The target was DNA topoisomerase (ATP-hydrolyzing) from Ketobacter sp.

Target sequence: MSDLPETEQPDPRDYLPDVRDGLTRRERVVLYCLHEAQKELGGRNVPTVMLYGRVVEYIDMSEAELQSILQRFIGFDR

Starting minibinder sequence: SSDELIIEILIDLLIQELQAFYERENSLSAQEIEKVKGAYRPAMSILSNLGVSDKKVEELIREKLGGKAADEALEAMKKVKALAAQ

The two are predicted to dock like this:
């Protein structure tokens, strides 16, 4: 039995940019969840807590990583 | 297809950014301008990787918004594109 103190590693494929569009799977999930939530709210601002709750249903992600991804694609705070 | 969905998502995000820029241009800080440039470049880069040219982006924005809203967003896009090229 291995006695190495290893933590569970995330799937490295989730961090690889897609060859065609350049999006990672983690970024794609965030953009998808944001888009769906915006449609439900009729274009109103999506609270970050709501978005986070949706994203974690698909993929294990910290709030810090979520903010980092959002900063890449959203210039204006709303 | 998944490409079409990603294109739709990015066009909608881009429209939101351009509309906000149009409404706020005269009151934007230098930091806010850099954030808009930073959001514009990756969106356009991903669209380009999917075979969607700048001209096609303009056509999709015009198709989606129509009328005055399209004119305003495309005016903003021209300005943001010029800023991102600096």
């Amino acid at each position: 039995m291995s006695d190495l103190p290893e933590t569970e590693q995330p799937d490295p494929r989730d961090y690889l940019p897609d060859v065609r569009d350049g999006l990672t799977r983690r970024e794609r999930v965030v953009l998808y969840c944001l888009h769906e939530a915006q449609k439900e709210l009729g274009g109103r601002n999506v609270p970050t807590v709501m978005l986070y709750g949706r994203v974690v249903e698909y993929i294990d992600m910290s709030e810090a990583e979520l903010q980092s991804i959002l900063q890449r694609f959203i210039g204006f705070d709303r | 297809s998944s490409d079409e969905l990603i294109i739709e998502i990015l066009i909608d995000l881009l429209i939101q950014e351009l509309q906000a820029f149009y409404e706020r241009e005269n009151s934007l800080s230098a930091q806010e301008i850099e954030k808009v440039k930073g959001a514009y470049r990756p969106a356009m880069s991903i669209l380009s990787n999917l075979g969607v040219s700048d001209k096609k982006v303009e056509e999709l924005i015009r198709e989606k918004l129509g009328g005055k809203a399209a004119d305003e967003a495309l005016e903003a896009m021209k300005k943001v594109k010029a800023l991102a090229a600096q």

All structures and effects on binding reported here were computed rather than measured.

## Mutant 1

Glu8→Lys + Val36→Ile in the binder was predicted to be strongly unfavorable for binding. In the starting design, Glu8 on helix 1 lay against target His35, and Val36 on helix 2 against target Phe76. The mutant could not be placed reliably on the target, leaving the decline unexplained, and the starting design remained the incumbent.

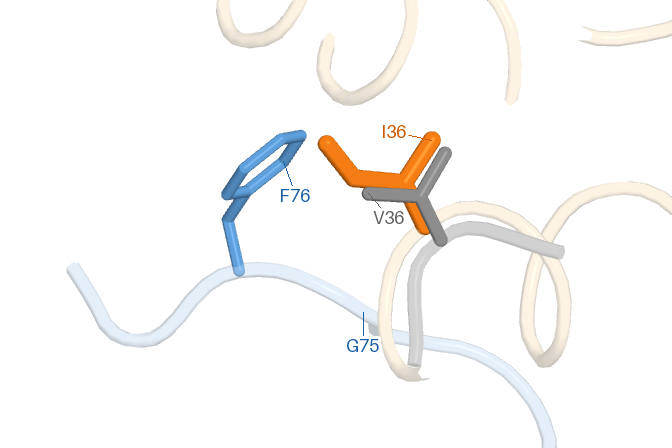
Val36→Ile is overlaid on the earlier pose near target Gly75 and Phe76, with the old side chain gray, the new one orange and target residues blue. Throughout, dashed lines are the polar contacts of just the one model drawn; the text goes by what most predictions agree on, which may be fewer bonds.

## Mutant 2

Given Glu8→Asp + Glu17→Val + Leu28→Ile + Asn49→Ala, the mutant was expected to fall far short of the incumbent in binding. Binder Glu17 had hydrogen-bonded to the backbone of target Gly75 and Phe76, while Glu8, Leu28 and Asn49 had touched target His35, Phe76 and Asp21, respectively. A valine side chain cannot form hydrogen bonds, but without a dependable pose no single substitution could be blamed.

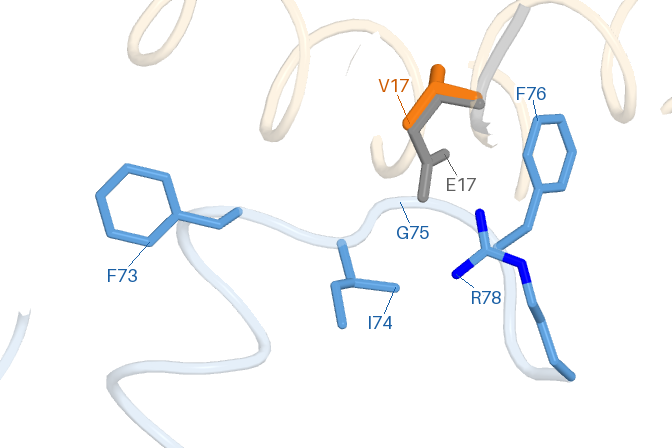
Glu17→Val is overlaid on the earlier pose near target Ile74, Gly75 and Phe76.

## Mutant 3

When Asp12→Asn + Gln16→Phe was introduced, the computed verdict for binding was impairment. These helix 1 positions had hydrogen-bonded to target His35 and Gln38, respectively. Asn12 only grazed His35, Phe16 lay against target Phe76 and Arg78, and binder Glu17 lost its packing against target Ile74. The new aromatic contacts apparently did not compensate for the combined losses.

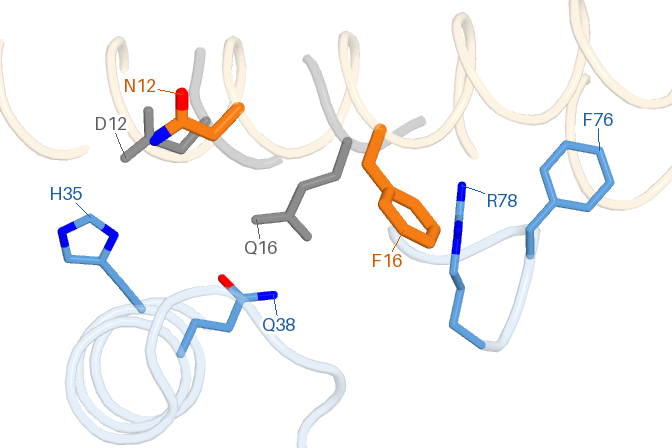
Asp12→Asn + Gln16→Phe is shown with target His35, Gln38, Phe76 and Arg78.

## Mutant 4

In the Leu13→Arg + Lys35→Glu mutant, predicted recognition of the target was much poorer. Binder Leu13 had lightly touched target Leu31, Leu34 and Gln38, and Lys35 had rested on target Gly75. No reliable complex emerged. A bulky cation may have been ill-suited to the target's leucines, although the charge reversal at position 35 could also have contributed.

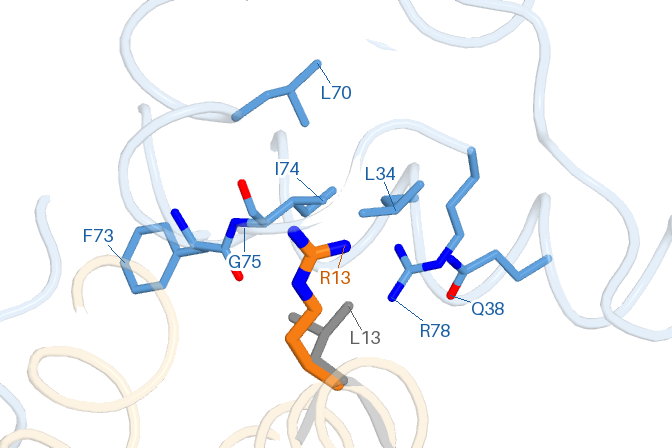
Leu13→Arg is overlaid on the earlier pose near target Leu34, Gln38 and Ile74.

## Mutant 5

Glu8→Pro + Phe21→Ile was modelled as highly unfavorable for binding. Both positions lay in helix 1, where Glu8 had met target His35 and Phe21 had met target Phe76. The mutant's placement was uncertain. Proline could have distorted the helix, and isoleucine removed an aromatic partner for Phe76, but these effects were not separated.

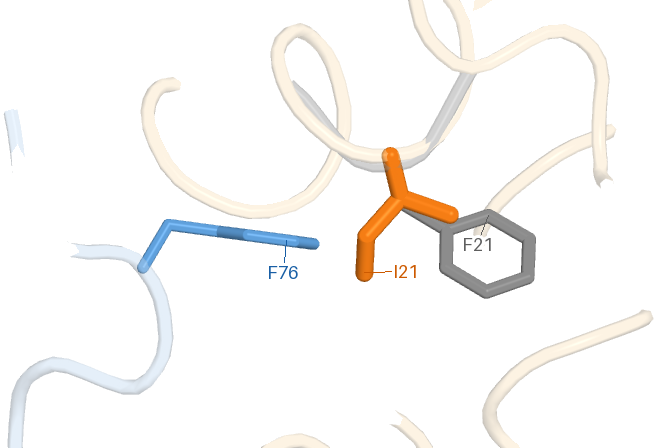
Phe21→Ile is overlaid on the earlier pose beside target Phe76.

## Mutant 6

Given Ile6→Met + Glu32→Gln, the mutant was expected to far surpass the incumbent in binding, and it was carried forward. Met6 on helix 1 kept isoleucine's contacts with target Leu23 and Arg28. On helix 2, Glu32 had lacked a stable partner, whereas Gln32 hydrogen-bonded to the backbone of target Gly75 and lay against Phe76. Unlike a carboxylate, an amide can donate a hydrogen bond, which may have helped, though methionine's flexibility could also have improved the fit.

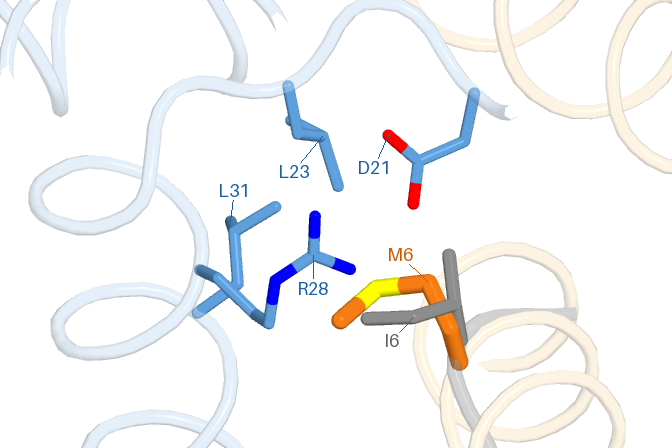
Ile6→Met is shown with target Asp21, Leu23, Arg28 and Leu31.

## Mutant 7

With Asp3→Asn + Leu13→Ile + Asn26→Asp + Gln32→Glu introduced, the predicted result was impaired binding. Neutral Asn3 gave up the salt bridge to target Arg20, and restoring Glu32 removed that position's contacts with target Gly75 and Phe76. Either loss could have explained the decline. Ile13 made only glancing contacts, as leucine had, and binder loop position 26 stayed disengaged.

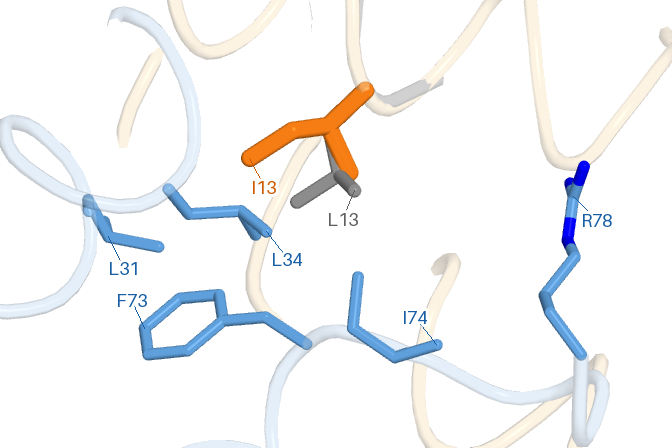
Leu13→Ile is shown with target Leu31, Leu34, Phe73 and Ile74.

## Mutant 8

In the Glu8→Asp + Ile9→Phe mutant, modelled recognition of the target was far poorer. Both original residues had contacted target His35, and Ile9 had also met target Leu31. The phenyl ring may have crowded this target helix, and aspartate may have weakened the binder's own helix, but there was no trustworthy pose to support either idea.

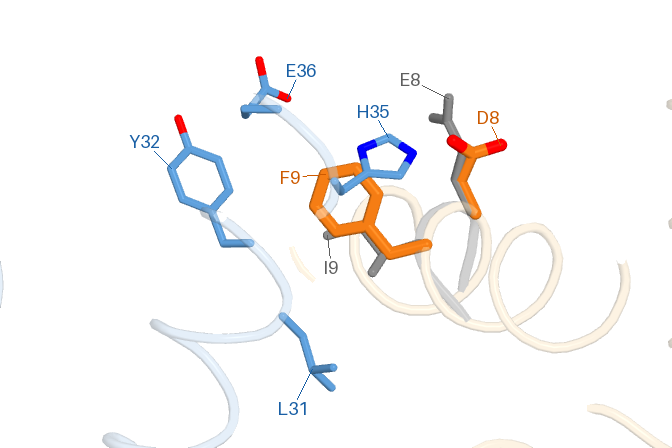
Glu8→Asp + Ile9→Phe is overlaid on the earlier pose near target Leu31, Tyr32 and His35.

## Mutant 9

Glu17→Lys + Ala20→Leu + Lys35→Ala + Asn49→Leu was computed to be very unfavorable for binding. The first three positions had lined the target loop from Ile74 to Phe76, while Asn49 had hydrogen-bonded to the backbone of target Asp21. Charge, size and polarity changed together, and the complex was too uncertain to reveal which mattered.

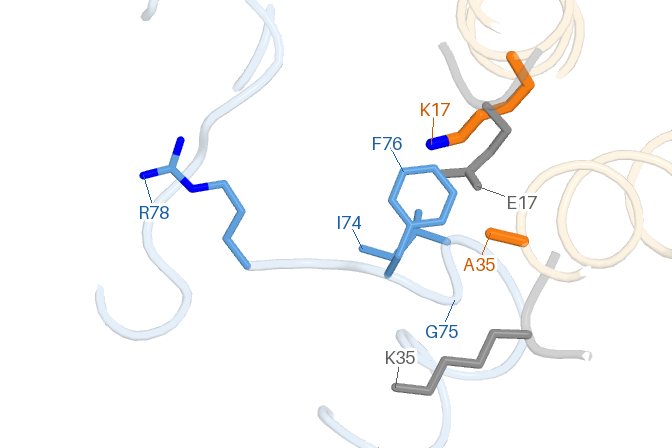
Glu17→Lys + Lys35→Ala is shown with target Ile74, Gly75, Phe76 and Arg78.

## Mutant 10

Given Glu17→Asp + Ala20→Ser + Gln32→Met + Leu50→Ala, binding was expected to fall far below the incumbent's. Binder Glu17, Ala20 and Gln32 had surrounded target Phe76, and Leu50 had touched target Asp21. Methionine lacks the amide that had bonded to target Gly75, and aspartate and alanine shorten the reach at their positions. The cause remained open because no convincing pose was found.

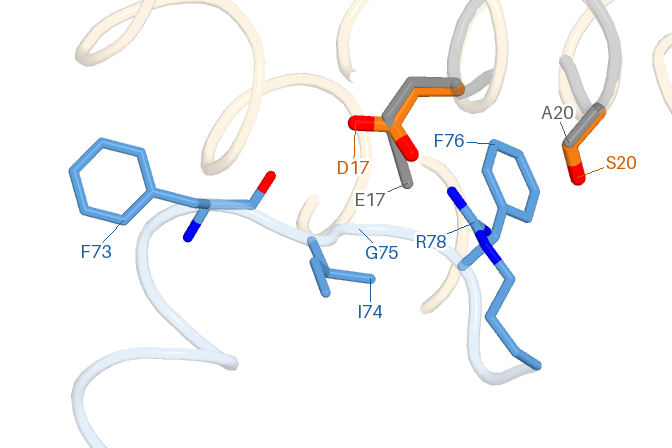
Glu17→Asp + Ala20→Ser is overlaid on the earlier pose near target Ile74, Gly75 and Phe76.

## Mutant 11

When Pro42→Ala + Ile46→Val was introduced, the computed verdict for binding was improvement, and this mutant became the incumbent. Ala42 retained the contact with target Arg72 and added Phe73, while the smaller Val46 still met target Asp21, Leu23 and Phe73. Removing proline may have let helix 2 settle more closely against the target, although neither substitution was tested alone.

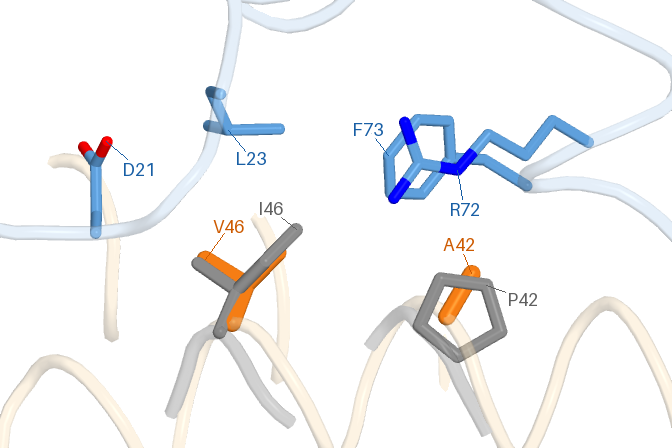
Pro42→Ala + Ile46→Val is shown with target Asp21, Leu23, Arg72 and Phe73.

## Mutant 12

In the Arg24→Ala + Leu28→Gln + Val46→Met + Asn49→Asp mutant, predicted recognition was much poorer. The binder adopted a different pose, with positions 24 and 28 releasing target Phe76. Met46 kept target Phe73 but exchanged Asp21 and Leu23 for Phe76, and Asp49 left target Asp21 for a salt bridge with Arg72. Repulsion between the aspartates may have encouraged the shift.

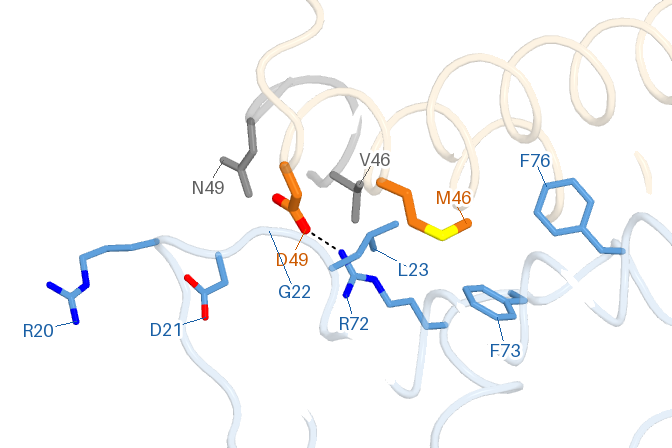
Val46→Met + Asn49→Asp is shown with target Asp21, Leu23, Arg72, Phe73 and Phe76.

## Mutant 13

Tyr22→Phe + Lys35→Met was predicted to be neutral for binding, and the incumbent was retained. Binder position 22 had no persistent target contact in either form. Met35 rested on target Gly75 as lysine had, suggesting that this contact needed no positive charge, while binder Glu17 stopped packing against that glycine.

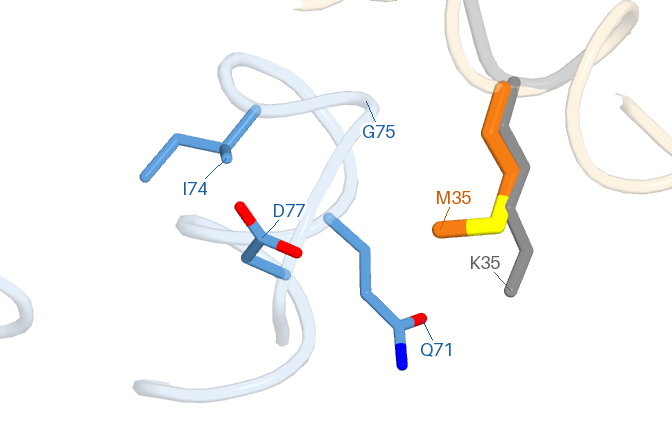
Lys35→Met is shown with target Gln71, Ile74, Gly75 and Asp77.

## Mutant 14

Given Ala39→Asn + Ala42→Asn, the mutant was expected to bind far less well than the incumbent. The helix 2 alanines had sat against target Arg72 to Ile74. Asn39 and Asn42 added hydrogen bonds to the backbone of Ile74 and Arg72, respectively, and binder Lys35 also gained backbone bonds. However, binder Glu17 lost its bond to target Phe76, and Gln32 its bond to Gly75. The larger side chains may have disturbed a close fit.

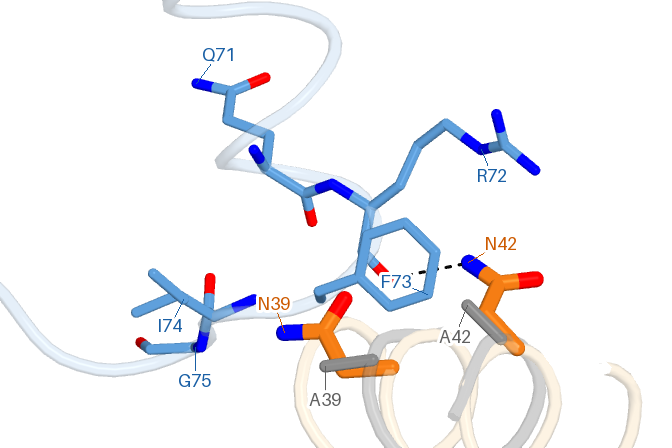
Ala39→Asn + Ala42→Asn is shown with target Arg72, Phe73 and Ile74.

## Mutant 15

With Met6→Val + Glu17→Phe + Ala20→Asn + Val46→Ala introduced, the modelled result was severely impaired binding. Val6 only brushed target Leu23 and Arg28, and Ala46 kept Leu23 but lost Asp21 and Phe73. Phe17 and Asn20 still touched target Phe76, but the hydrogen bonds from binder positions 17 and 32 disappeared, as did the contact of Leu5 with target Tyr32. Thinner packing along both helices probably contributed.

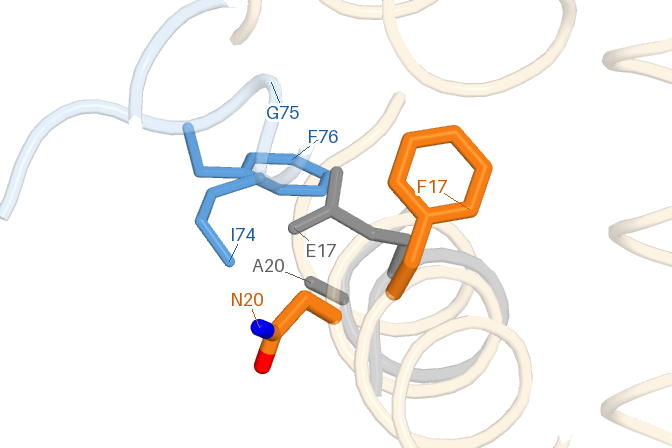
Glu17→Phe + Ala20→Asn is shown with target Ile74, Gly75 and Phe76.

## Mutant 16

In the Asp12→Asn + Lys35→Met + Ala43→Lys + Met77→Phe mutant, computed recognition was better, and all four substitutions were carried forward. On helix 2, Lys43 hydrogen-bonded to the backbone of target Phe73, which alanine had scarcely reached, and Met35 added target Gln71 to its Gly75 contact. Binder Met6 and Leu13 gained packing against target Leu31 and Leu34, respectively, while Phe77 on helix 4 had no stable target partner.

These gains apparently outweighed the loss of the bond from position 12 to target His35 and of Gln32's contacts with target Gly75 and Phe76. Lysine's reach was a plausible contributor but was not isolated.

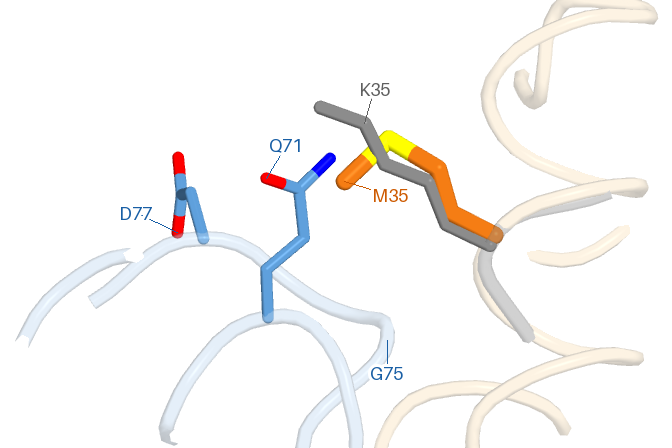
Lys35→Met is shown with target Gln71, Gly75 and Asp77.

## Mutant 17

Phe21→Met + Lys43→Arg was modelled as neutral for binding and was not adopted. Met21 preserved the contact with target Phe76, and Arg43 the bond to the backbone of target Phe73, suggesting that similar chemistry sufficed at both positions. Elsewhere, binder Leu13 and Val36 gained target Ile74 and Gly75, respectively, while Met35 lost Gln71.

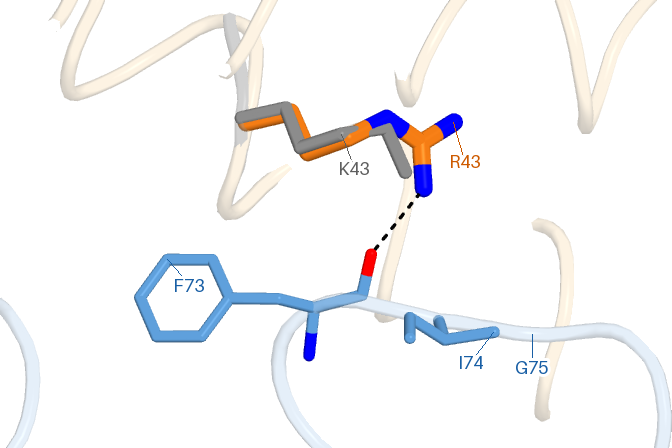
Lys43→Arg is shown with target Phe73, Ile74 and Gly75.

## Mutant 18

Given Glu8→Lys + Glu17→Gln, the mutant was expected to roughly equal the incumbent in binding and did not replace it. Lys8 merely skimmed target His35, Gln17 lost glutamate's hold on the target loop, and binder Ala20, Phe21 and Arg24 released target Phe76. New contacts may have compensated: Arg24 formed a salt bridge with target Asp77, Leu13 met Ile74, and Gln32 regained Phe76. Neither glutamate appeared indispensable in this background.

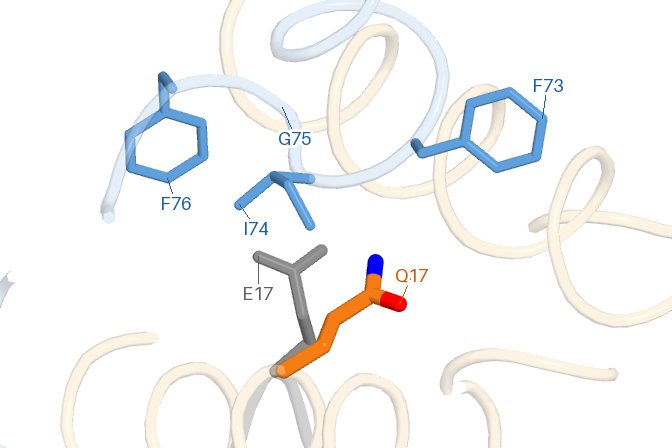
Glu17→Gln is shown with target Phe73, Ile74, Gly75 and Phe76.

## Final design and target preferences

Mutant 16 was the best design overall, with a confidently modelled interface and far better predicted binding than the start. It carried Ile6→Met + Asp12→Asn + Glu32→Gln + Lys35→Met + Pro42→Ala + Ala43→Lys + Ile46→Val + Met77→Phe.

Final sequence: SSDELMIEILINLLIQELQAFYERENSLSAQQIEMVKGAYRAKMSVLSNLGVSDKKVEELIREKLGGKAADEALEAFKKVKALAAQ

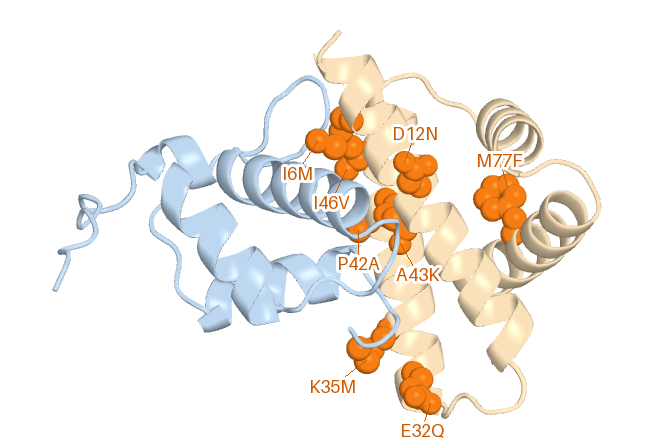
The final complex is shown with the target pale blue, the binder pale orange and the side chains that differ from the start as orange spheres.

Although substitutions were always tested in groups, the predictions favored a recognizable pattern. On binder helix 1, nonpolar Leu5, Met6, Ile9 and Leu13 covered target Leu23 and the Leu31 to His35 stretch, flanked by Asp3 pairing with target Arg20 and Gln16 with Gln38. Binder Glu17, Ala20, Phe21, Arg24, Leu28 and Val36 enclosed target Phe76, with glutamine tolerated at 17 and methionine at 21.

On helix 2, the predictions favored methionine or lysine at 35 against target Gly75, alanines at 39 and 42 against Phe73, and a long hydrogen-bond donor at 43. Binder Val46, Asn49 and Leu50 held the target loop around Asp21. The predictions disfavored combinations that put proline in helix 1, enlarged positions 9, 39 or 42, charged 13 or 49, or trimmed 6 and 46 to valine and alanine, even when new polar contacts formed.